Substitutions in an antibody Fv modelled against an ABM domain-containing protein

The target is an ABM domain-containing protein: MILEVAVLDVIAGRTPQFEINFNMAKKLISSIEGFADLQLQRCLEQPNRYILLVNWDTLESHTTGFRQSAVYQEWKKLLHEFYNPFPVVQHYELINEA

The starting Fv, with VH and VL each numbered sequentially: VH: QVQLQQSGAELVKPGASVKLSCKASGYTFTGFFMYWVKQRPGQGLEWIGEIYPSDGTTNFNEKFKSKATLTVDKSSSTAYMQLSSLTSEDSAVYYCTRGLFFRYWGQGTLVTVSA VL: DIQMTQSPASLSVSVGETVTITCRASENISNLLAWYQQKQGKSPQLLVYAADKLADGVPSRFSGSGSGTQYSLKINSLQSEDFGSYYCQHNFLDTVTFGGGTKLEIK

Predicted starting complex, target first:
Amino acid sequence: MILEVAVLDVIAGRTPQFEINFNMAKKLISSIEGFADLQLQRCLEQPNRYILLVNWDTLESHTTGFRQSAVYQEWKKLLHEFYNPFPVVQHYELINEA
Amino acid sequence: QVQLQQSGAELVKPGASVKLSCKASGYTFTGFFMYWVKQRPGQGLEWIGEIYPSDGTTNFNEKFKSKATLTVDKSSSTAYMQLSSLTSEDSAVYYCTRGLFFRYWGQGTLVTVSA
Amino acid sequence: DIQMTQSPASLSVSVGETVTITCRASENISNLLAWYQQKQGKSPQLLVYAADKLADGVPSRFSGSGSGTQYSLKINSLQSEDFGSYYCQHNFLDTVTFGGGTKLEIK
């Protein structure tokens, strides 16, 4: 299990439309083999900031399976316009939990 | 292995309601959209609607918006579809299926609406 | 809503022949198209997803092609187990539409 993490800074005033578009985008990313689950959480201190957390079976499920798919192109069309700046995407493995 | 087990056949009267179930196993239930599909005898396939079990987000075919209600029970990994104000036009097999490209299908539930 | 026009509605063919079924969408569906086979009394089964990708366990005599608004399913060297009904389907954002179906019968 690999965790994808992206901090999303959404253009001010665009957050309602971003959330609407994200509901549609879930359908795309959740279709990929190796996708497990996701969470979109809103930062309480900065209302235009979100964190996207996606669990994948393997790193390659995200970097090859999703990123090279036709559905990824539609994902970008739905969400790309809302980011300022573009997020840095990083991957994490579980080291500890309580 | 992914399985979608649907509830048994229903014989119901016009004007009544029925609630169909689809129990999922072999995958993370909350991670994938669940879809419902109608097939009348000898006819083609017709999409009813979809639900994302994690947060209950739904989309419907406009034709079925007032006919169908979609819900889930996350603790039992079960999706439900309630059909209301039944007529003979609602007599059909109803399928649940999972994911953007419908790879896994339930076995179907026959609903017969008869006076 | 996106309309899906599937043709032909039926075919009567012999084992060993090659069959092509087509699906036209009323607008670009970005290859978010699948093909299904349905045997009488059974649930549909996925053959092709994302327009041209063969589902696991599906024989290589099946293939999908197309883009934009025009898509095809081809069956080479038809086998006796291939008779049944075939459906195309798009799943694009908030709508899903099936084609009208093609009944493939033995001649």

All structures and binding effects here are computed estimates, and none has been checked by experiment.

1. The first mutant combines VH Phe32→Leu and Phe33→Val in CDR-H1 with VL Leu32→Gln in CDR-L1. VH Phe32 rests against target Ser30 and Phe35, VH Phe33 against target Lys26 and Lys27, and VL Leu32 against target Val71. The binder with these substitutions is predicted to badly underperform the starting design, which remains the current lead. It yields no reliable binding mode, so there are no new contacts to read. Shrinking two aromatics and making a leucine polar probably removes too much nonpolar surface, though the blame cannot be divided.

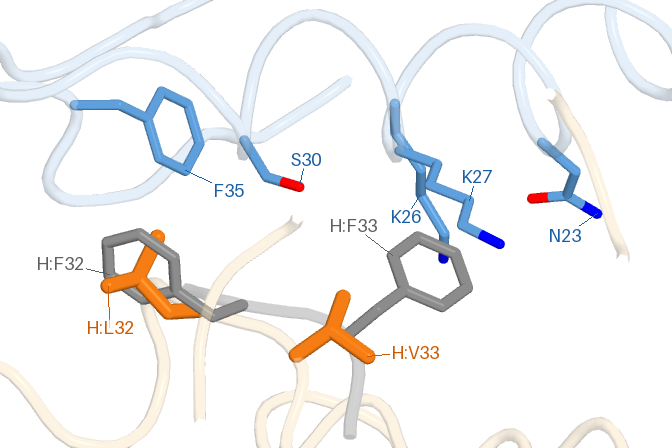
VH Phe32→Leu and Phe33→Val near target Asn23, Lys26, Lys27, Ser30 and Phe35, with old side chains in gray, new ones in orange and target residues in blue. The close-ups each come from a single predicted structure, whose polar contacts are dashed; some don't hold up in repeat predictions, and the text doesn't count them.

2. Next come VH Tyr35→Asp (CDR-H1), VH Tyr52→Lys (CDR-H2) and VL Phe92→Tyr (CDR-L3). The original rings lie against target Lys27, Lys26 and Glu74, respectively. Once these are introduced, the Fv is expected to become a much weaker binder, and they are dropped. The model cannot place it with any certainty. One suspect is VH Lys52, which puts a positive charge where a ring used to lie along target Lys26.

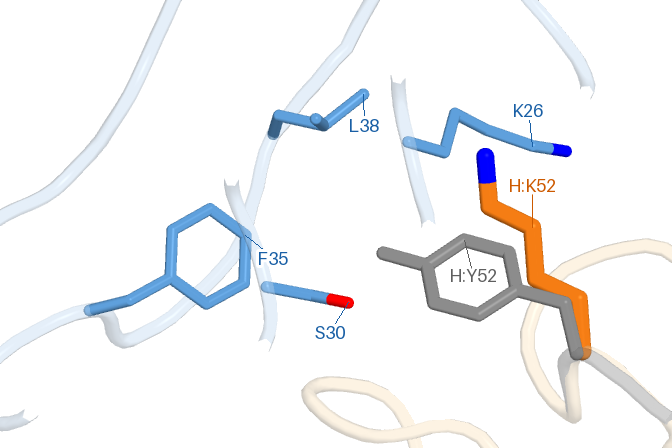
VH Tyr52→Lys, overlaid on the earlier design's pose, with target Lys26, Ser30, Phe35 and Leu38.

3. VL Asn31→Ser changes a CDR-L1 residue that has no consistent contact with the target. On a quick pass, it seems binding-neutral in the prediction, so the current lead stands. Serine makes no lasting contact either, which likely explains why exchanging one small polar side chain for another matters so little.

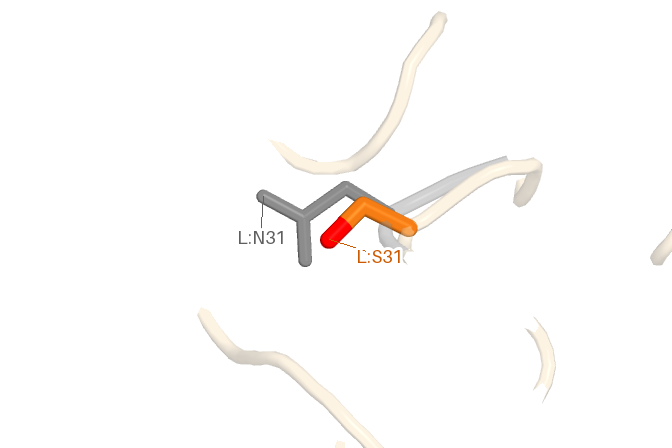
VL Asn31→Ser, with no target residue near enough to draw.

4. This mutant pairs VH Met34→Ile (CDR-H1) with VH Thr57→Phe (CDR-H2). Met34 does not engage the target, while Thr57 only grazes target Asn23 and Lys26. The variant's modelled binding outperforms that of the current lead, and both substitutions are kept. VH Phe57 now sits against target Asn23, VH Leu100 picks up target Leu28, and VH Ile34 stays out of contact. The larger side chain at 57 plausibly reaches a helix that threonine could hardly touch, but an indirect contribution from Ile34 is also possible.

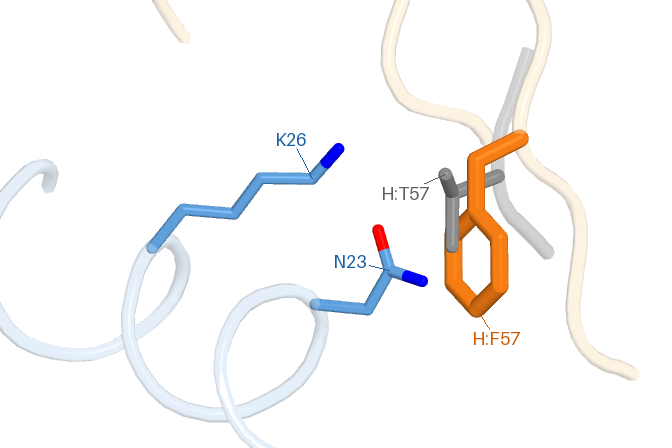
VH Thr57→Phe beside target Asn23 and Lys26.

5. Consider VH Phe32→His, at the ring that leans on target Ser30 and Phe35. Relative to the current lead, the predicted affinity is raised, and this mutant takes over. Histidine forms a hydrogen bond to the backbone of target Ser30. It keeps a flat ring while adding polar nitrogens, which seems to suit a spot where the target's backbone is accessible. The leucine in mutant 1 offered neither feature, although it was not tried alone.

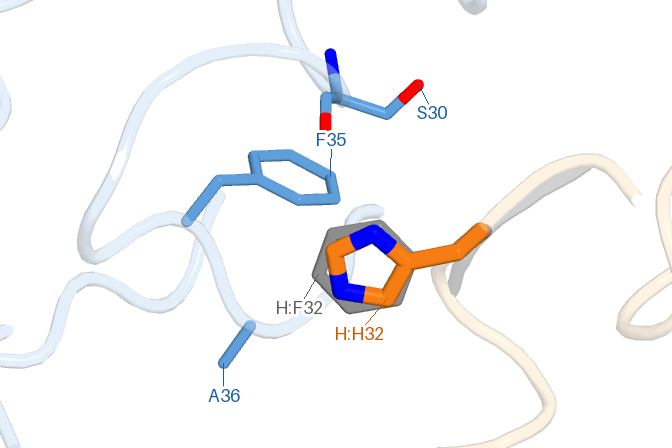
VH Phe32→His with target Ser30, Phe35 and Ala36.

6. VL Asp52→Ser removes a charge from CDR-L2, at a position with no stable target contact. The binder with this substitution is computed to match the current lead, and it is not adopted. Serine is equally uninvolved, so the charge here appears to matter little.

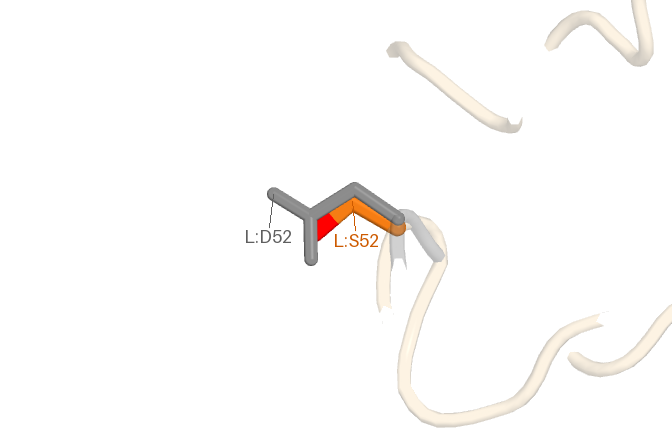
VL Asp52→Ser, with no target residue within drawing range.

7. VL Asp94→Asn alters a CDR-L3 residue that just brushes target Met24. Once it is introduced, the Fv is predicted to be neither a tighter nor a weaker binder, and the current lead keeps its aspartate. Asparagine skims target Met24 and Lys27. Such glancing contacts probably contribute little, whether the side chain is charged or neutral.

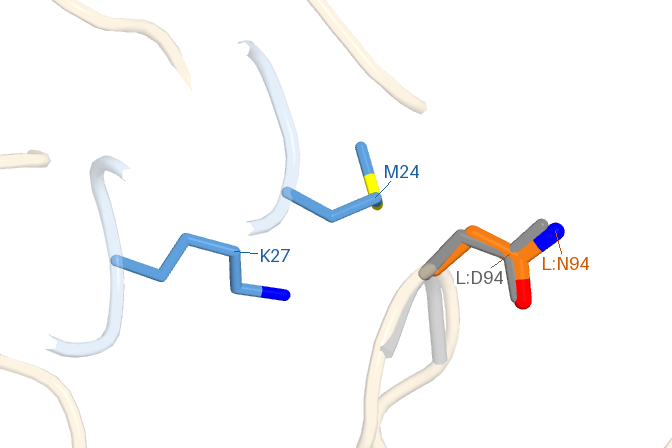
VL Asp94→Asn near target Met24 and Lys27.

8. Here VH Phe33→Tyr comes with VL Leu32→Lys and Leu93→Phe. VH Phe33 lies along target Lys26 and Lys27, and VL Leu32 lightly touches target Leu28, Val71 and Glu74. VL Leu93, in CDR-L3, contacts target Met24 and Leu78 and makes a backbone hydrogen bond with target Lys27. At first pass, the set seems to hurt modelled binding severely, so it is discarded. No trustworthy complex emerges. A charge beside nonpolar target residues, a bulkier ring at VL 93 or the added hydroxyl at VH 33 could each be responsible.

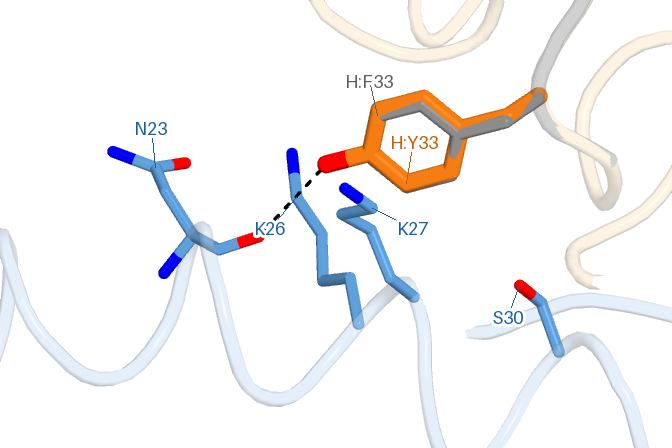
VH Phe33→Tyr among target Asn23, Lys26, Lys27 and Ser30.

9. The next set is VH Thr28→Val, VH Phe33→Lys and VL Asp94→Glu. VH Thr28, in CDR-H1, grazes the target strand at Ala36 and Asp37, VH Phe33 covers target Lys26 and Lys27, and VL Asp94 brushes target Met24. This variant's predicted binding falls far short of the current lead's, and nothing is carried forward. Its position on the target is unresolved. Placing a lysine against two target lysines is the likeliest problem, since it trades a broad nonpolar face for charge repulsion.

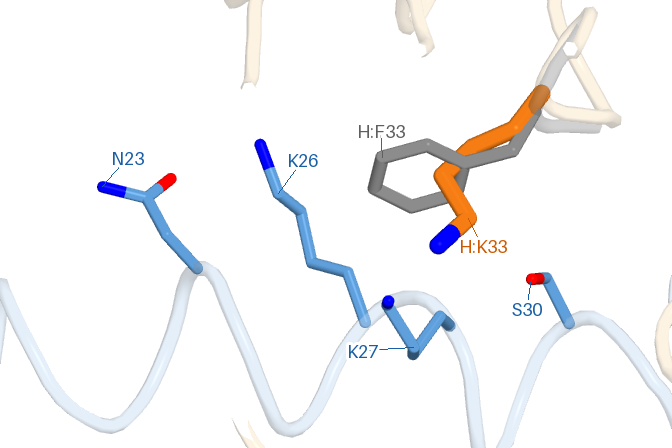
VH Phe33→Lys, superimposed on the earlier design's pose, with target Asn23, Lys26, Lys27 and Ser30.

10. Consider VH Gly31→Leu in CDR-H1 together with VL Leu93→Met. VH Gly31 passes close to target Ser30, Phe35, Ala36 and Asp37, while VL Leu93 meets target Met24, Lys27 and Leu78. The computed affinity is sharply lowered relative to the current lead, which stays in place. The model finds no convincing way to dock this mutant. Leucine may not fit where glycine approaches the target so closely, or flexible methionine may fill the VL 93 site less well.

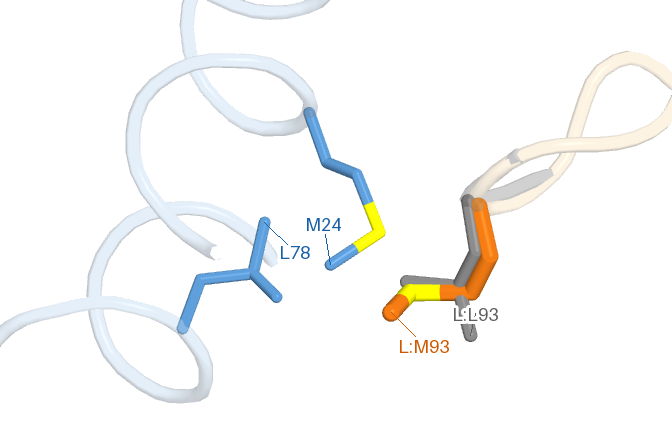
VL Leu93→Met, laid onto the earlier design's pose, with target Met24 and Leu78.

11. This mutant carries VH Phe57→Leu and Thr58→Ile in CDR-H2, plus VH Phe102→Met in CDR-H3. Of the old residues, only Phe57 steadily touches the target, at Asn23. The binder with all three is predicted to outbind the current lead and replaces it. VH Leu57 keeps the contact with target Asn23, so a ring seems unnecessary there. Ile58 and Met102 make no steady contact, but VH Tyr104 gains a hydrogen bond to Glu33 in a target loop, suggesting that CDR-H3 has settled differently.

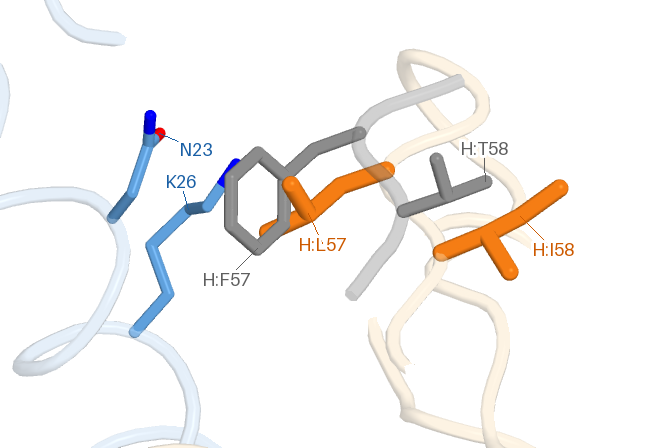
VH Phe57→Leu and Thr58→Ile near target Asn23 and Lys26.

12. VH Met102→Phe restores the original residue at a position that does not itself engage the target. Once it is introduced, the Fv becomes a weaker binder in the model, so methionine stays. Phenylalanine also makes no contact, and the hydrogen bond from VH Tyr104 to target Glu33 disappears. This single reversion credits Met102 with at least part of the previous gain, probably through the way it positions its CDR-H3 neighbors.

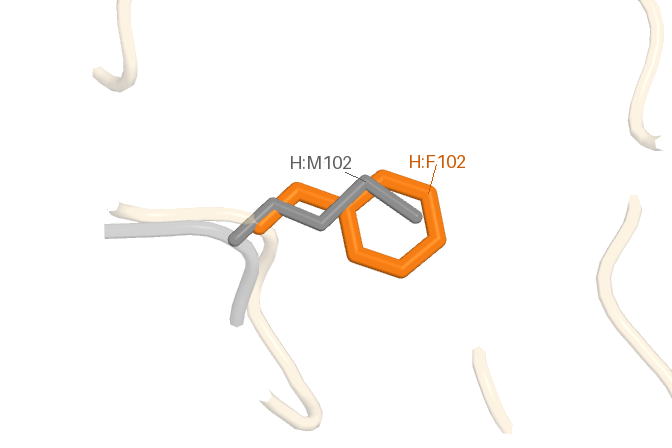
VH Met102→Phe, with no target residue close enough to appear.

13. Now VL Leu33→Phe (CDR-L1) joins VL Asp94→Asn and Thr95→Ser (CDR-L3). Leu33 has no regular target contact, and the other two just skim target Lys27. A quick pass suggests the trio helps predicted binding, and this becomes the current lead. VL Asn94 still skims target Lys27, while Phe33 and Ser95 make no steady contact. The differences lie elsewhere: VH Leu100, VL Leu32 and VL Leu93 all close in on target Leu28, while VH Leu100 leaves target Ser31 and VL Ser30 loses its hydrogen bond and other contact with target Glu74. Burying target Leu28 among leucines may outweigh those losses. Asn94 alone was neutral in mutant 7, which points toward the other two substitutions without separating them.

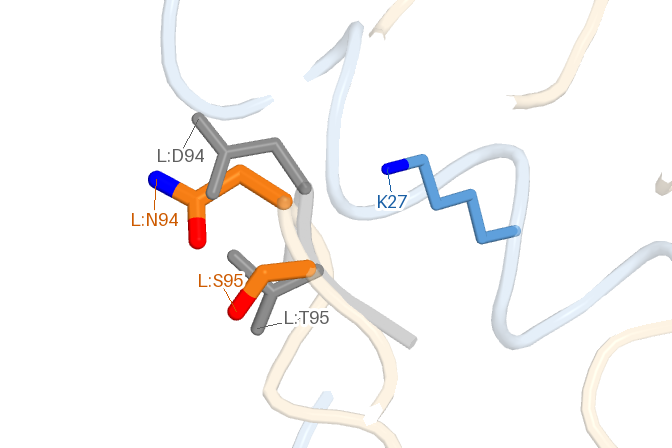
VL Asp94→Asn and Thr95→Ser beside target Lys27.

14. VH Leu100→Trp enlarges the CDR-H3 residue that sits against target Lys27 and Leu28. The variant's expected binding is far below that of the current lead, and leucine is retained. Tryptophan keeps those contacts and adds target Ser31, while VH Tyr35 and VL Asn91 both engage target Lys27. However, VH Phe101 loses target Val71, and VL Leu32 loses target Leu28 and Glu74. The bulky indole probably wedges its neighbors away, at a cost the new contacts do not repay.

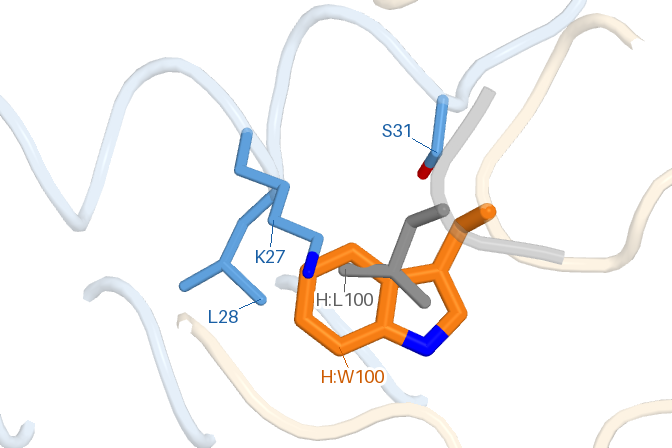
VH Leu100→Trp with target Lys27, Leu28 and Ser31.

15. Consider VH Asp55→His, at the CDR-H2 residue that forms a salt bridge with target Lys26. Against the current lead, the predicted affinity is greatly lowered, and the substitution is rejected. Histidine only grazes the lysine. VH Thr28 comes off target Asp37, VH His32 no longer rests against target Phe35, and VL Leu93 shifts from target Leu28 to Leu78, while VL Ser30 regains target Glu74. Mostly neutral histidine cannot replace a carboxylate, and losing that anchor appears to let the whole Fv shift.

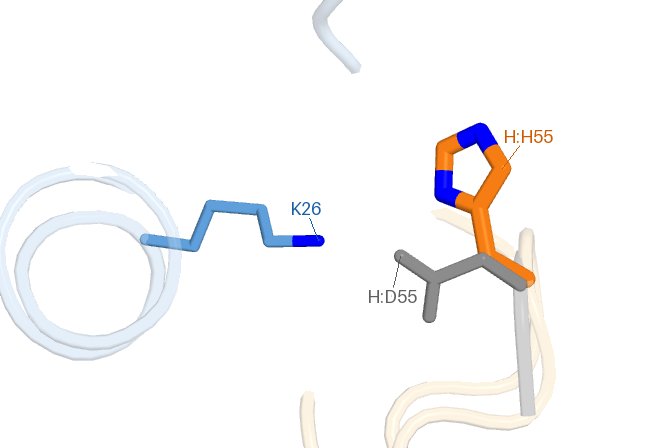
VH Asp55→His next to target Lys26.

16. This mutant combines VH Gly31→Val, Leu57→Val and Tyr104→Asp. Gly31 skirts target Ser30, Phe35, Ala36 and Asp37, Leu57 contacts target Asn23, and Tyr104 lies against and hydrogen-bonds to target Glu33. The binder with these substitutions is predicted to underperform the current lead by a wide margin, and they are dropped. VH Val31 presses against target Phe35 and Asp37, but VH Thr28 loses target Ala36, and VH His32 loses a hydrogen bond to the backbone of target Phe35. New contacts from VH His32 to target Ser30 and from VH Leu100 to target Ser31 evidently do not compensate. VH Val57 and Asp104 lose touch with the target altogether. The salt bridge from VH Arg103 to target Glu33 also breaks, and VL Asp56 ends up near that like charge. Crowding at 31, short reach at 57 and repulsion around target Glu33 may all contribute.

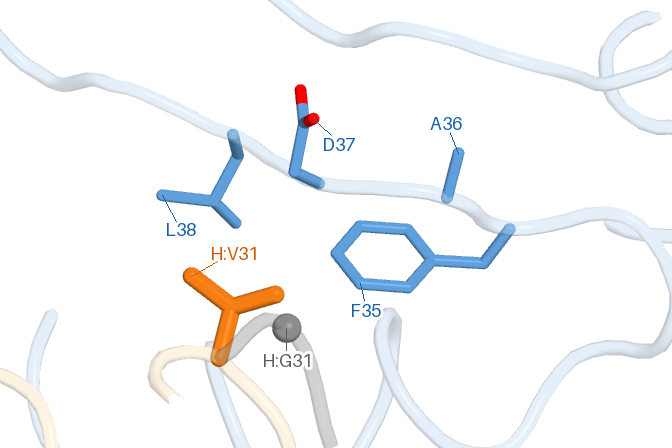
VH Gly31→Val with target Phe35, Ala36, Asp37 and Leu38.

The best design overall is mutant 13, which has a confidently modelled interface and is predicted to bind far better than the start. It carries VH Phe32→His, Met34→Ile, Thr57→Leu, Thr58→Ile and Phe102→Met, with VL Leu33→Phe, Asp94→Asn and Thr95→Ser.

Its sequence is: VH: QVQLQQSGAELVKPGASVKLSCKASGYTFTGHFIYWVKQRPGQGLEWIGEIYPSDGLINFNEKFKSKATLTVDKSSSTAYMQLSSLTSEDSAVYYCTRGLFMRYWGQGTLVTVSA VL: DIQMTQSPASLSVSVGETVTITCRASENISNLFAWYQQKQGKSPQLLVYAADKLADGVPSRFSGSGSGTQYSLKINSLQSEDFGSYYCQHNFLNSVTFGGGTKLEIK

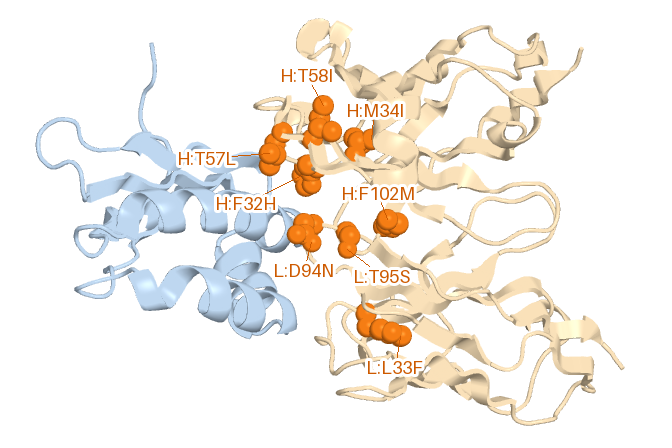
The whole final complex, with the target in pale blue, the binder in pale orange and side chains that differ from the start as orange spheres.

The predictions favor a binder that grips the target helix at Lys26 and Lys27 with both acids and aromatics. VH Asp55 and Glu50 pair with the charged tips, while VH Phe33 and Tyr52 lie against the side chains. Target Leu28 appears to want medium-sized aliphatic partners, supplied by VH Leu100, VL Leu32 and VL Leu93. The last of these also meets target Met24 and makes a backbone hydrogen bond with target Lys27, and VH Phe101 extends the nonpolar patch to target Val71.

Around that core, the models favor histidine at VH 32 to hydrogen-bond with the target backbone at Ser30 and Phe35, and a side chain at VH 57 long enough to reach target Asn23, such as leucine. Target Glu33 is served by positive charges and a hydrogen-bond donor, namely VH Arg98, Arg103 and Tyr104, with VH Met102 apparently helping from behind.

The clearest things to avoid, on these predictions, are losing the acid at VH 55 and putting a residue as large as tryptophan at VH 100. Combined substitutions also argue, less firmly, against lysines facing target Lys26 and Lys27, acids near target Glu33, polar residues at VL 32, and replacing VH Gly31, VH Phe33 or VL Leu93.